# Shaping an antibody against a bacterial four-helix bundle

The target is a bacterial four-helix bundle protein. Its binding site is mostly helical and crowded with acidic and basic side chains, with hydrophobic residues among them.

Target sequence: MNQLEMKRRTKEFAKEIIRLCRKLPNSREGRLIGDQIFRSGTSVAANYRSACRGRSKAEFISKLSIVEEEADETLFWLEVITEMKVLKCEKLDELMRENDEILAIVVASIKTAKRSKDPGPEDPALNSPQRGGVYLRLPME

Starting antibody Fv: VH: QVQLVQSGAEVKKPGASVKVSCKAFGYTLFMYNIHWVRQAPGQGLEWVGWIRFRNGDTRYAQKFQGRVTMTRDTSISTAYMELSRLRSDDTAVYYCARKGGFSPPSSKQYWGQGTMVTVSS VL: DIQMTQSPSSVSASVGDRVTIACQASQSIEDDLNWYQQRPGKAPQLLIYKASRLASGVPSRFSGSGSGTDFTLTINSLQPEDFATYYCQQTRDYPYTFGGGTKLEIK

Predicted structure:
Amino acid sequence: MNQLEMKRRTKEFAKEIIRLCRKLPNSREGRLIGDQIFRSGTSVAANYRSACRGRSKAEFISKLSIVEEEADETLFWLEVITEMKVLKCEKLDELMRENDEILAIVVASIKTAKRSKDPGPEDPALNSPQRGGVYLRLPME
Amino acid sequence: QVQLVQSGAEVKKPGASVKVSCKAFGYTLFMYNIHWVRQAPGQGLEWVGWIRFRNGDTRYAQKFQGRVTMTRDTSISTAYMELSRLRSDDTAVYYCARKGGFSPPSSKQYWGQGTMVTVSS
Amino acid sequence: DIQMTQSPSSVSASVGDRVTIACQASQSIEDDLNWYQQRPGKAPQLLIYKASRLASGVPSRFSGSGSGTDFTLTINSLQPEDFATYYCQQTRDYPYTFGGGTKLEIK
Repeated sequence: MNQLEMKRRTKEFAKEIIRLCRKLPNSREGRLIGDQIFRSGTSVAANYRSACRGRSKAEFISKLSIVEEEADETLFWLEVITEMKVLKCEKLDELMRENDEILAIVVASIKTAKRSKDPGPEDPALNSPQRGGVYLRLPME
Repeated sequence: QVQLVQSGAEVKKPGASVKVSCKAFGYTLFMYNIHWVRQAPGQGLEWVGWIRFRNGDTRYAQKFQGRVTMTRDTSISTAYMELSRLRSDDTAVYYCARKGGFSPPSSKQYWGQGTMVTVSS
Repeated sequence: DIQMTQSPSSVSASVGDRVTIACQASQSIEDDLNWYQQRPGKAPQLLIYKASRLASGVPSRFSGSGSGTDFTLTINSLQPEDFATYYCQQTRDYPYTFGGGTKLEIK
């Protein structure tokens, strides 16, 4: 996945988050959760685009860490919407899958960037499977 | 390669029920929805509903509400559709499908081979 | 329910021809439209999603366009394997209705 493709993908994700927000009920929970997920979901794309304009590896990693945080927060709100049945829409499942994929790509990009020519070639922490793998969410009852 | 395999053809009398199975091979259904679509002989496609495999949530087309029940068994990666109080106009091929998303890795759909259900007296 | 009107109901064409199939929604569905190909005796296969995006493995001679209520599927340089029935489906609101189908026959 190159940066151009990822910029397009995160932008489409932000658009789908906005479309999801249009379907949320006009209730206290719908409005309050809607405000949160609108901000976090659109911030994924905005911060990824900002990361691509960074002038140093440290700036790139810092900006991608923000993307990771926003993507994880967005996933949390999608889970809450689903579990509390705020909206019963198939688009939630499509967004959760895409969110997981974006998050995995961002985590991998951070890991790759940390392997810059300044650090030693072998860092035992970089071989840990906990941060380099694709995450599948287990069902919560 | 991902494959959805459905149960075999059924012949039923009016008033009976039918339960069609849809088993996944080569991947998990866990994060996906399973759609059911039917096609009467010589006719077009008709959406019946979907089930969220992860937690069992369902959505049915209104014309089937009260007659259709969709379930799943996560331990064997199998989805089910049961249609009750069968009528002759329920005669159709019933398909299951795993729907994709909005990006190329997740945009691919997989369809079962179809299950013919014949309702006759 | 959102009604999907598909035209023509059938078309005869020769290999190499350009074929256009239309689909009209009874209300705006933005770009929430899929196109399917169904060969005789087989399950449907996704060709186009989100009105204009090619599904994985679909030849570039297929293209989709439109938004709102009016959509088209275009097949450039028709091939022998393209003789099938084509369906549009909206995925905007439940139930996810299909068009009536367009049967593409070889001359």

Residues are numbered sequentially along each chain. Antibody residues are marked heavy or light, and all others belong to the target. All structures and binding changes here are computed rather than measured. Each step makes one substitution in the working design, the best variant so far.

## Heavy S103G

Heavy Ser103, in CDR-H3, rests against Arg9 and hydrogen-bonds to Glu98. What happens when glycine removes its side chain?

Prediction: The modelled interaction gets weaker, and no reliable pose emerges. Losing the hydroxyl or loosening the loop could be responsible.

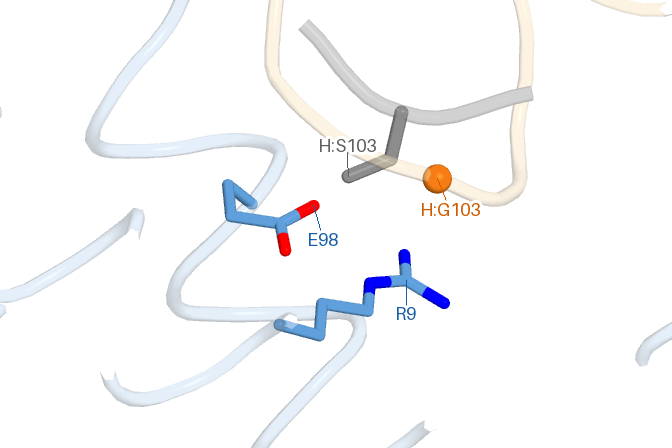
Heavy S103G near Arg9 and Glu98, with the old side chain gray, the new residue orange and target residues blue. These views use one predicted model apiece and draw its polar contacts as dashes; the text follows the consensus of the predictions, so the two can differ.

## Heavy Y32R

In CDR-H1, heavy Tyr32 lies against Arg97. How does arginine compare?

Prediction: It is disfavored by the calculation. Its contacts are uncertain, but a positive charge probably suits Arg97 less than an aromatic ring does.

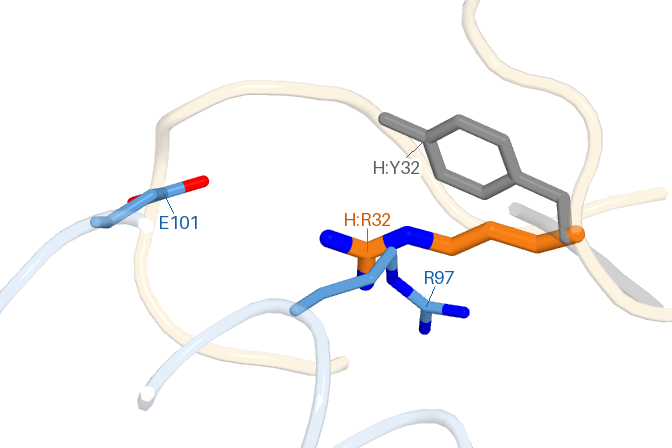
Heavy Y32R laid onto the working design's pose, beside Arg97 and Glu101.

## Heavy W50Y

Heavy Trp50, in CDR-H2, presses against Glu90. What does a smaller aromatic ring do here?

Prediction: The variant is predicted to bind worse and cannot be placed confidently. Tyrosine may cover too little of this surface.

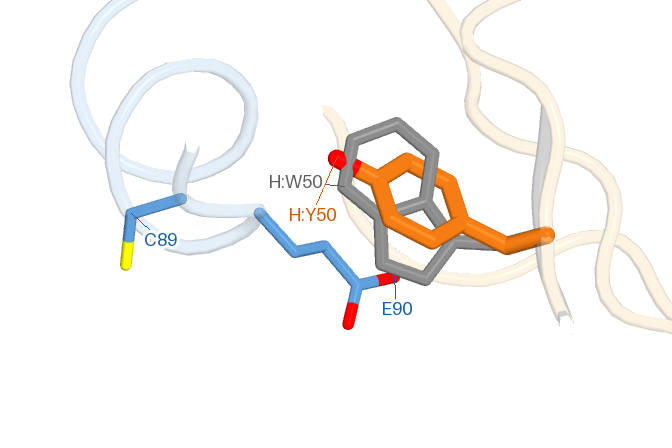
Heavy W50Y overlaid on the working design's pose, with Cys89 and Glu90.

## Heavy D57S

Heavy Asp57, also in CDR-H2, forms a salt bridge with Lys85 and touches Lys88. How does neutral serine fare?

Prediction: Serine is expected to hurt. The pose is unresolved, though giving up an acid between these lysines is a plausible cost.

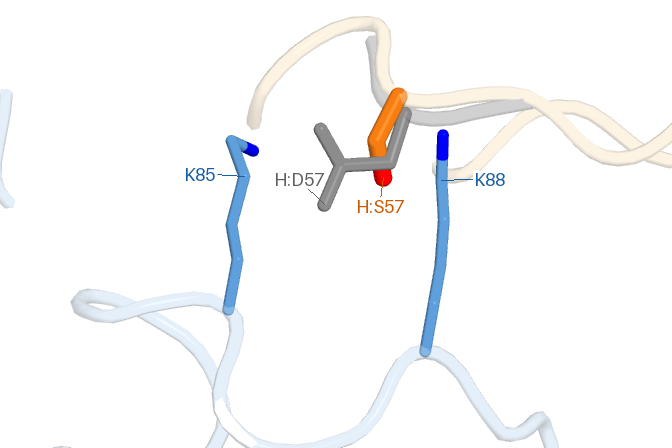
Heavy D57S superimposed on the working design's pose, near Lys85 and Lys88.

## Light E30M

Light Glu30, in CDR-L1, pairs its charge with Arg19. What follows from putting hydrophobic methionine there?

Prediction: The calculation disfavors it and yields no dependable pose. Methionine cannot keep the salt bridge, which likely explains the result.

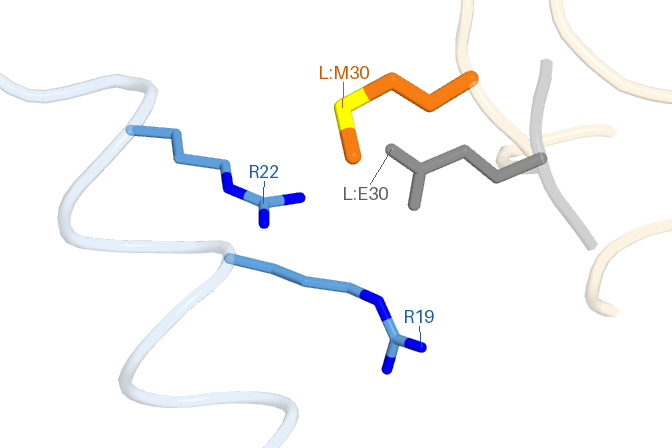
Light E30M beside Arg19 and Arg22.

## Heavy R54N

Heavy Arg54, in CDR-H2, only grazes Thr82 and Met96. Does shortening it to asparagine matter?

Prediction: Modelled binding weakens, and the placement becomes uncertain. Those faint starting contacts do not explain why.

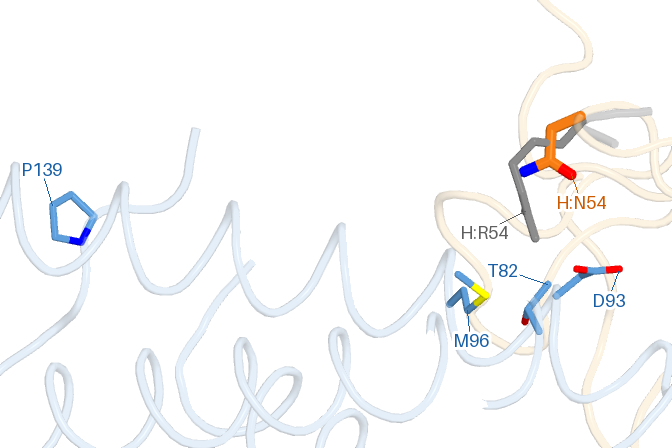
Heavy R54N with Thr82, Asp93, Met96 and Pro139.

## Light Y94W

Light Tyr94, in CDR-L3, hydrogen-bonds to the backbone of Glu90. How does tryptophan do in its place?

Prediction: It is predicted to bind worse, with no trustworthy pose. The larger ring lacks a hydroxyl and may be unable to reproduce that bond.

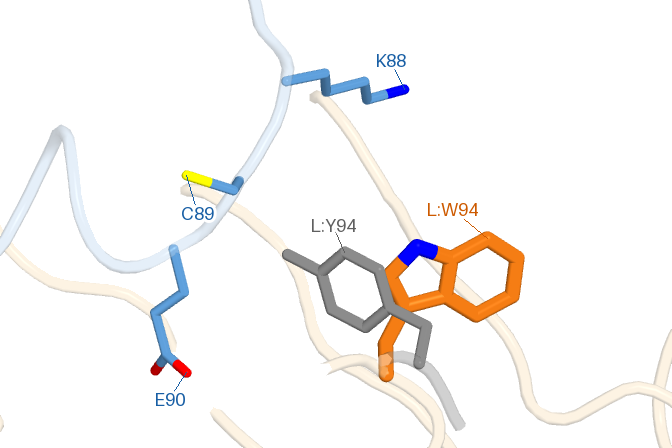
Light Y94W near Lys88, Cys89 and Glu90.

## Heavy F30M

Heavy Phe30, in CDR-H1, brushes Pro139. What if flexible methionine replaces the ring?

Prediction: Computed binding stays about the same. Methionine makes no lasting target contact, suggesting that this position contributes little. The starting sequence remains the working design.

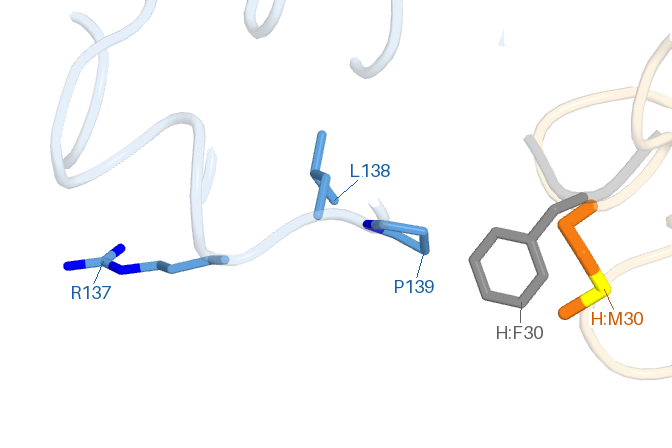
Heavy F30M beside Arg137, Leu138 and Pro139.

## Light R92D

Light Arg92, in CDR-L3, makes only glancing contact with Lys23. What does reversing its charge do?

Prediction: The variant is predicted to bind far better and becomes the working design. Light Asp92 forms a salt bridge with Lys23 and hydrogen-bonds to it through the antibody backbone. Elsewhere, heavy His35 stops packing against Glu90, and heavy Ser103 loses its bond to Glu98. Turning likely repulsion into attraction appears to outweigh those losses.

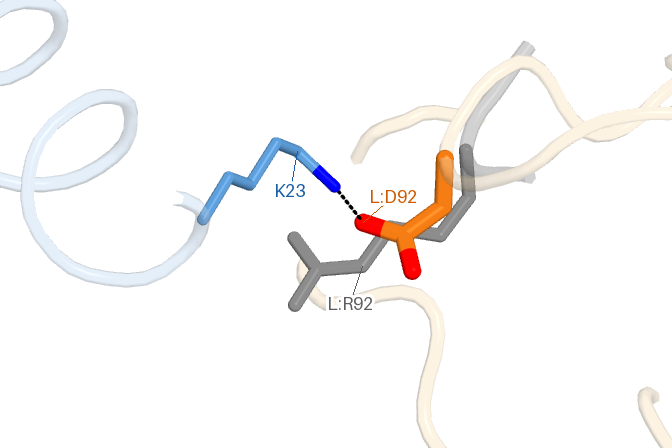
Light R92D next to Lys23.

## Heavy P105E

Heavy Pro105, in CDR-H3, scarcely reaches Arg9 and Glu101. How does glutamate fare near these oppositely charged residues?

Prediction: The modelled interaction gets stronger, so the substitution is kept. Heavy Glu105 forms a salt bridge with Arg8 and lies against Met1 and Arg9. Heavy Pro104 now meets Arg8, and heavy His35 regains its packing against Glu90. Attraction to the arginines probably exceeds repulsion from nearby Glu5.

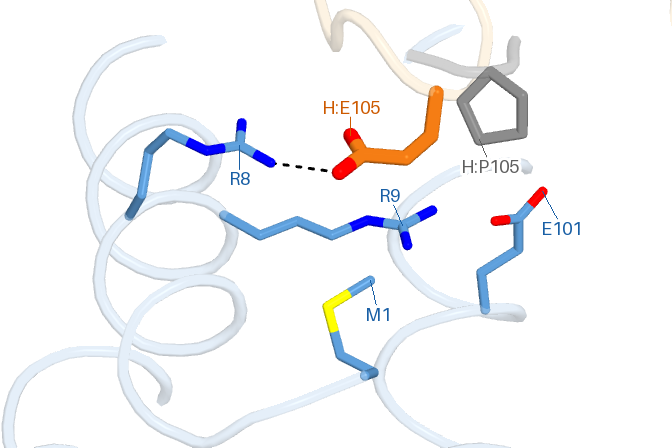
Heavy P105E with Met1, Arg8, Arg9 and Glu101.

## Heavy G101K

Heavy Gly101, in CDR-H3, sits just within reach of Glu94 and Arg97. What comes of adding a long, positive side chain?

Prediction: Lysine is strongly disfavored by the calculation, and glycine stays. Without a reliable pose, crowding and repulsion from Arg97 are only possible explanations.

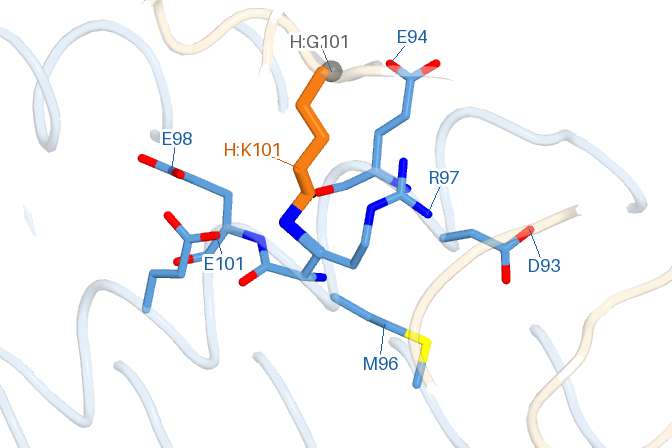
Heavy G101K among Asp93, Glu94, Met96, Arg97, Glu98 and Glu101.

## Heavy K99Y

Heavy Lys99, in CDR-H3, lightly touches Glu90 and Arg97. What changes with tyrosine?

Prediction: Tyrosine is expected to help and joins the working design. Its own contacts remain faint. However, heavy Arg52 gains packing against Thr82 and a hydrogen bond to the Cys89 backbone. The backbone of light Thr91 bonds to Lys91, which no longer sits close to the like charge of light Lys50. The benefit may therefore be indirect, through how the loops settle.

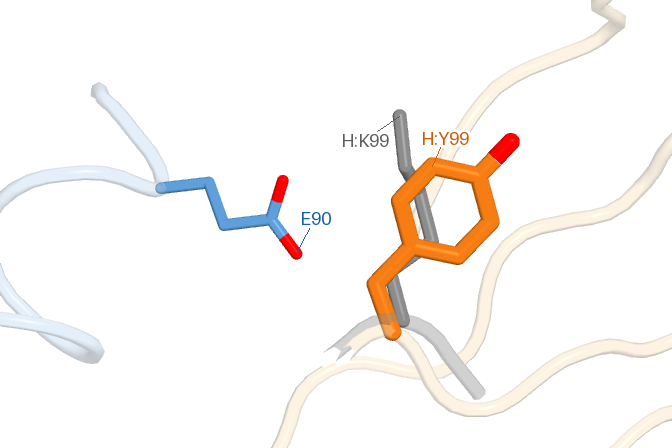
Heavy K99Y near Glu90.

## Heavy G101D

Heavy Gly101 still skims Glu94 and Arg97. How does a short, negative side chain fare?

Prediction: This variant is predicted to bind far worse and is set aside, its pose unresolved. Since both charges are disfavored, the constraint may be space or backbone shape.

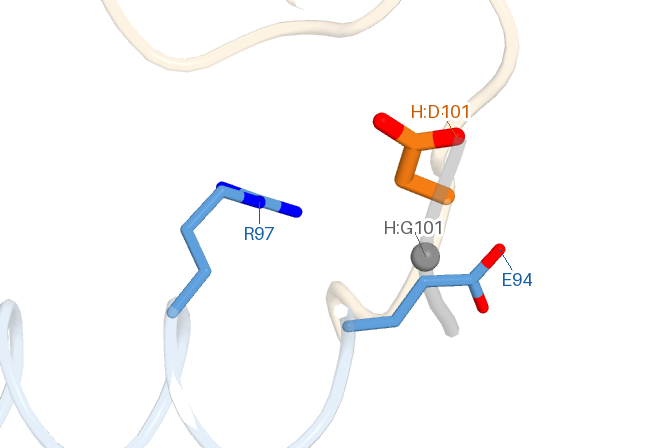
Heavy G101D beside Glu94 and Arg97.

## Heavy G101N

What about neutral asparagine at the same spot, where heavy Gly101 grazes Glu94 and Arg97?

Prediction: The modelled interaction gets weaker, so glycine remains. Heavy Asn101 packs against Glu94 and hydrogen-bonds to its backbone. Meanwhile, light Thr91 loses its bond to Lys91, light Lys50 again sits near that lysine, and heavy Phe30 leaves Pro139. A side chain here seems to disturb the wider fit, even when it makes contacts of its own.

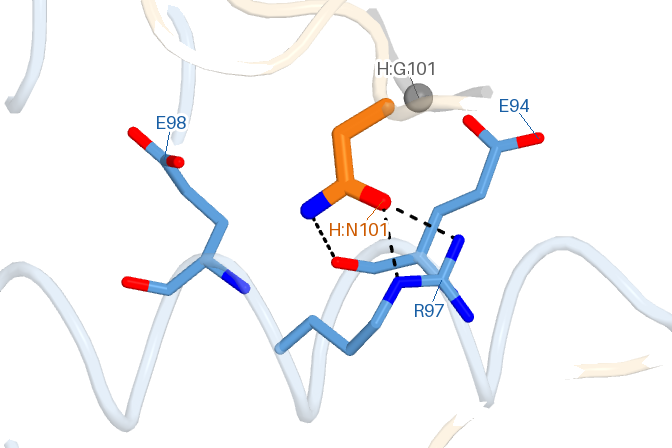
Heavy G101N with Glu94, Arg97 and Glu98.

## Heavy F102I

Heavy Phe102, in CDR-H3, nestles among Glu12, Phe13, Glu16, Glu94, Leu95 and Glu98. How does branched isoleucine compare?

Prediction: The calculation disfavors it, and phenylalanine is retained. Isoleucine still touches Glu16, Glu94 and Glu98 but misses Glu12, Phe13 and Leu95. The backbone of heavy Gly100 gains a bond to Arg97, while heavy Phe30 loses Pro139. The ring probably matters because it reaches the hydrophobic residues among the acids.

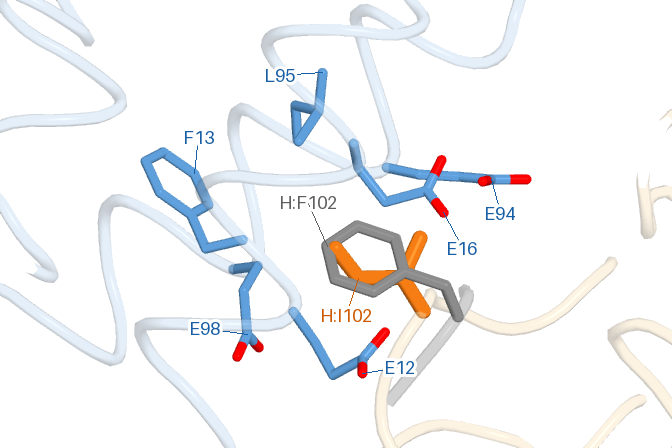
Heavy F102I among Glu12, Phe13, Glu16, Glu94, Leu95 and Glu98.

## Light R92D with heavy K99Y/P105E

The best design of the series carries these substitutions and is predicted to bind far better than the start, with a confidently modelled interface.

Final sequence: VH: QVQLVQSGAEVKKPGASVKVSCKAFGYTLFMYNIHWVRQAPGQGLEWVGWIRFRNGDTRYAQKFQGRVTMTRDTSISTAYMELSRLRSDDTAVYYCARYGGFSPESSKQYWGQGTMVTVSS VL: DIQMTQSPSSVSASVGDRVTIACQASQSIEDDLNWYQQRPGKAPQLLIYKASRLASGVPSRFSGSGSGTDFTLTINSLQPEDFATYYCQQTDDYPYTFGGGTKLEIK

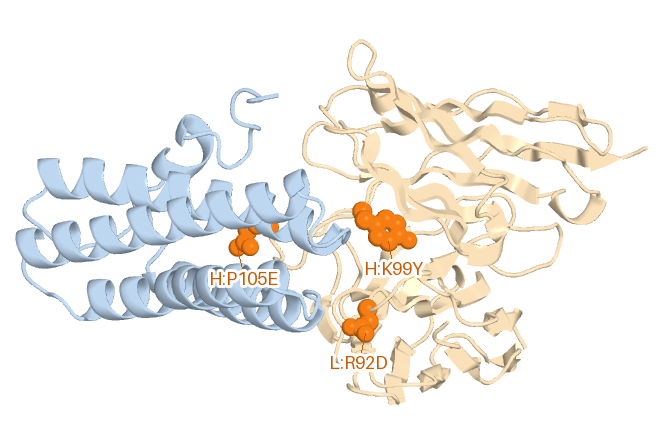
The final complex, with the target pale blue, the antibody pale orange and the side chains changed by light R92D and heavy K99Y/P105E as orange spheres.

## What this target wants

The predictions favor acids facing the target's basic residues: light Asp92 at Lys23, heavy Glu105 at Arg8 and Arg9, light Glu30 at Arg19 and Arg22, and heavy Asp57 at Lys85. Conversely, heavy Arg52 and heavy Arg54 pair with Asp93 in the final model.

They also favor aromatic side chains, with heavy Phe102 reaching Phe13 and Leu95, heavy Trp50 covering Lys88 through Glu90, and heavy Tyr32 against Arg97. Heavy Tyr99 seems to help indirectly, while light Tyr94 and heavy Ser103 offer hydroxyls to the Glu90 backbone and to Glu98, respectively.

The calculations argue against placing positive charge beside Lys23 or Arg97, removing paired acids, shrinking well-packed rings, or replacing glycine at heavy position 101.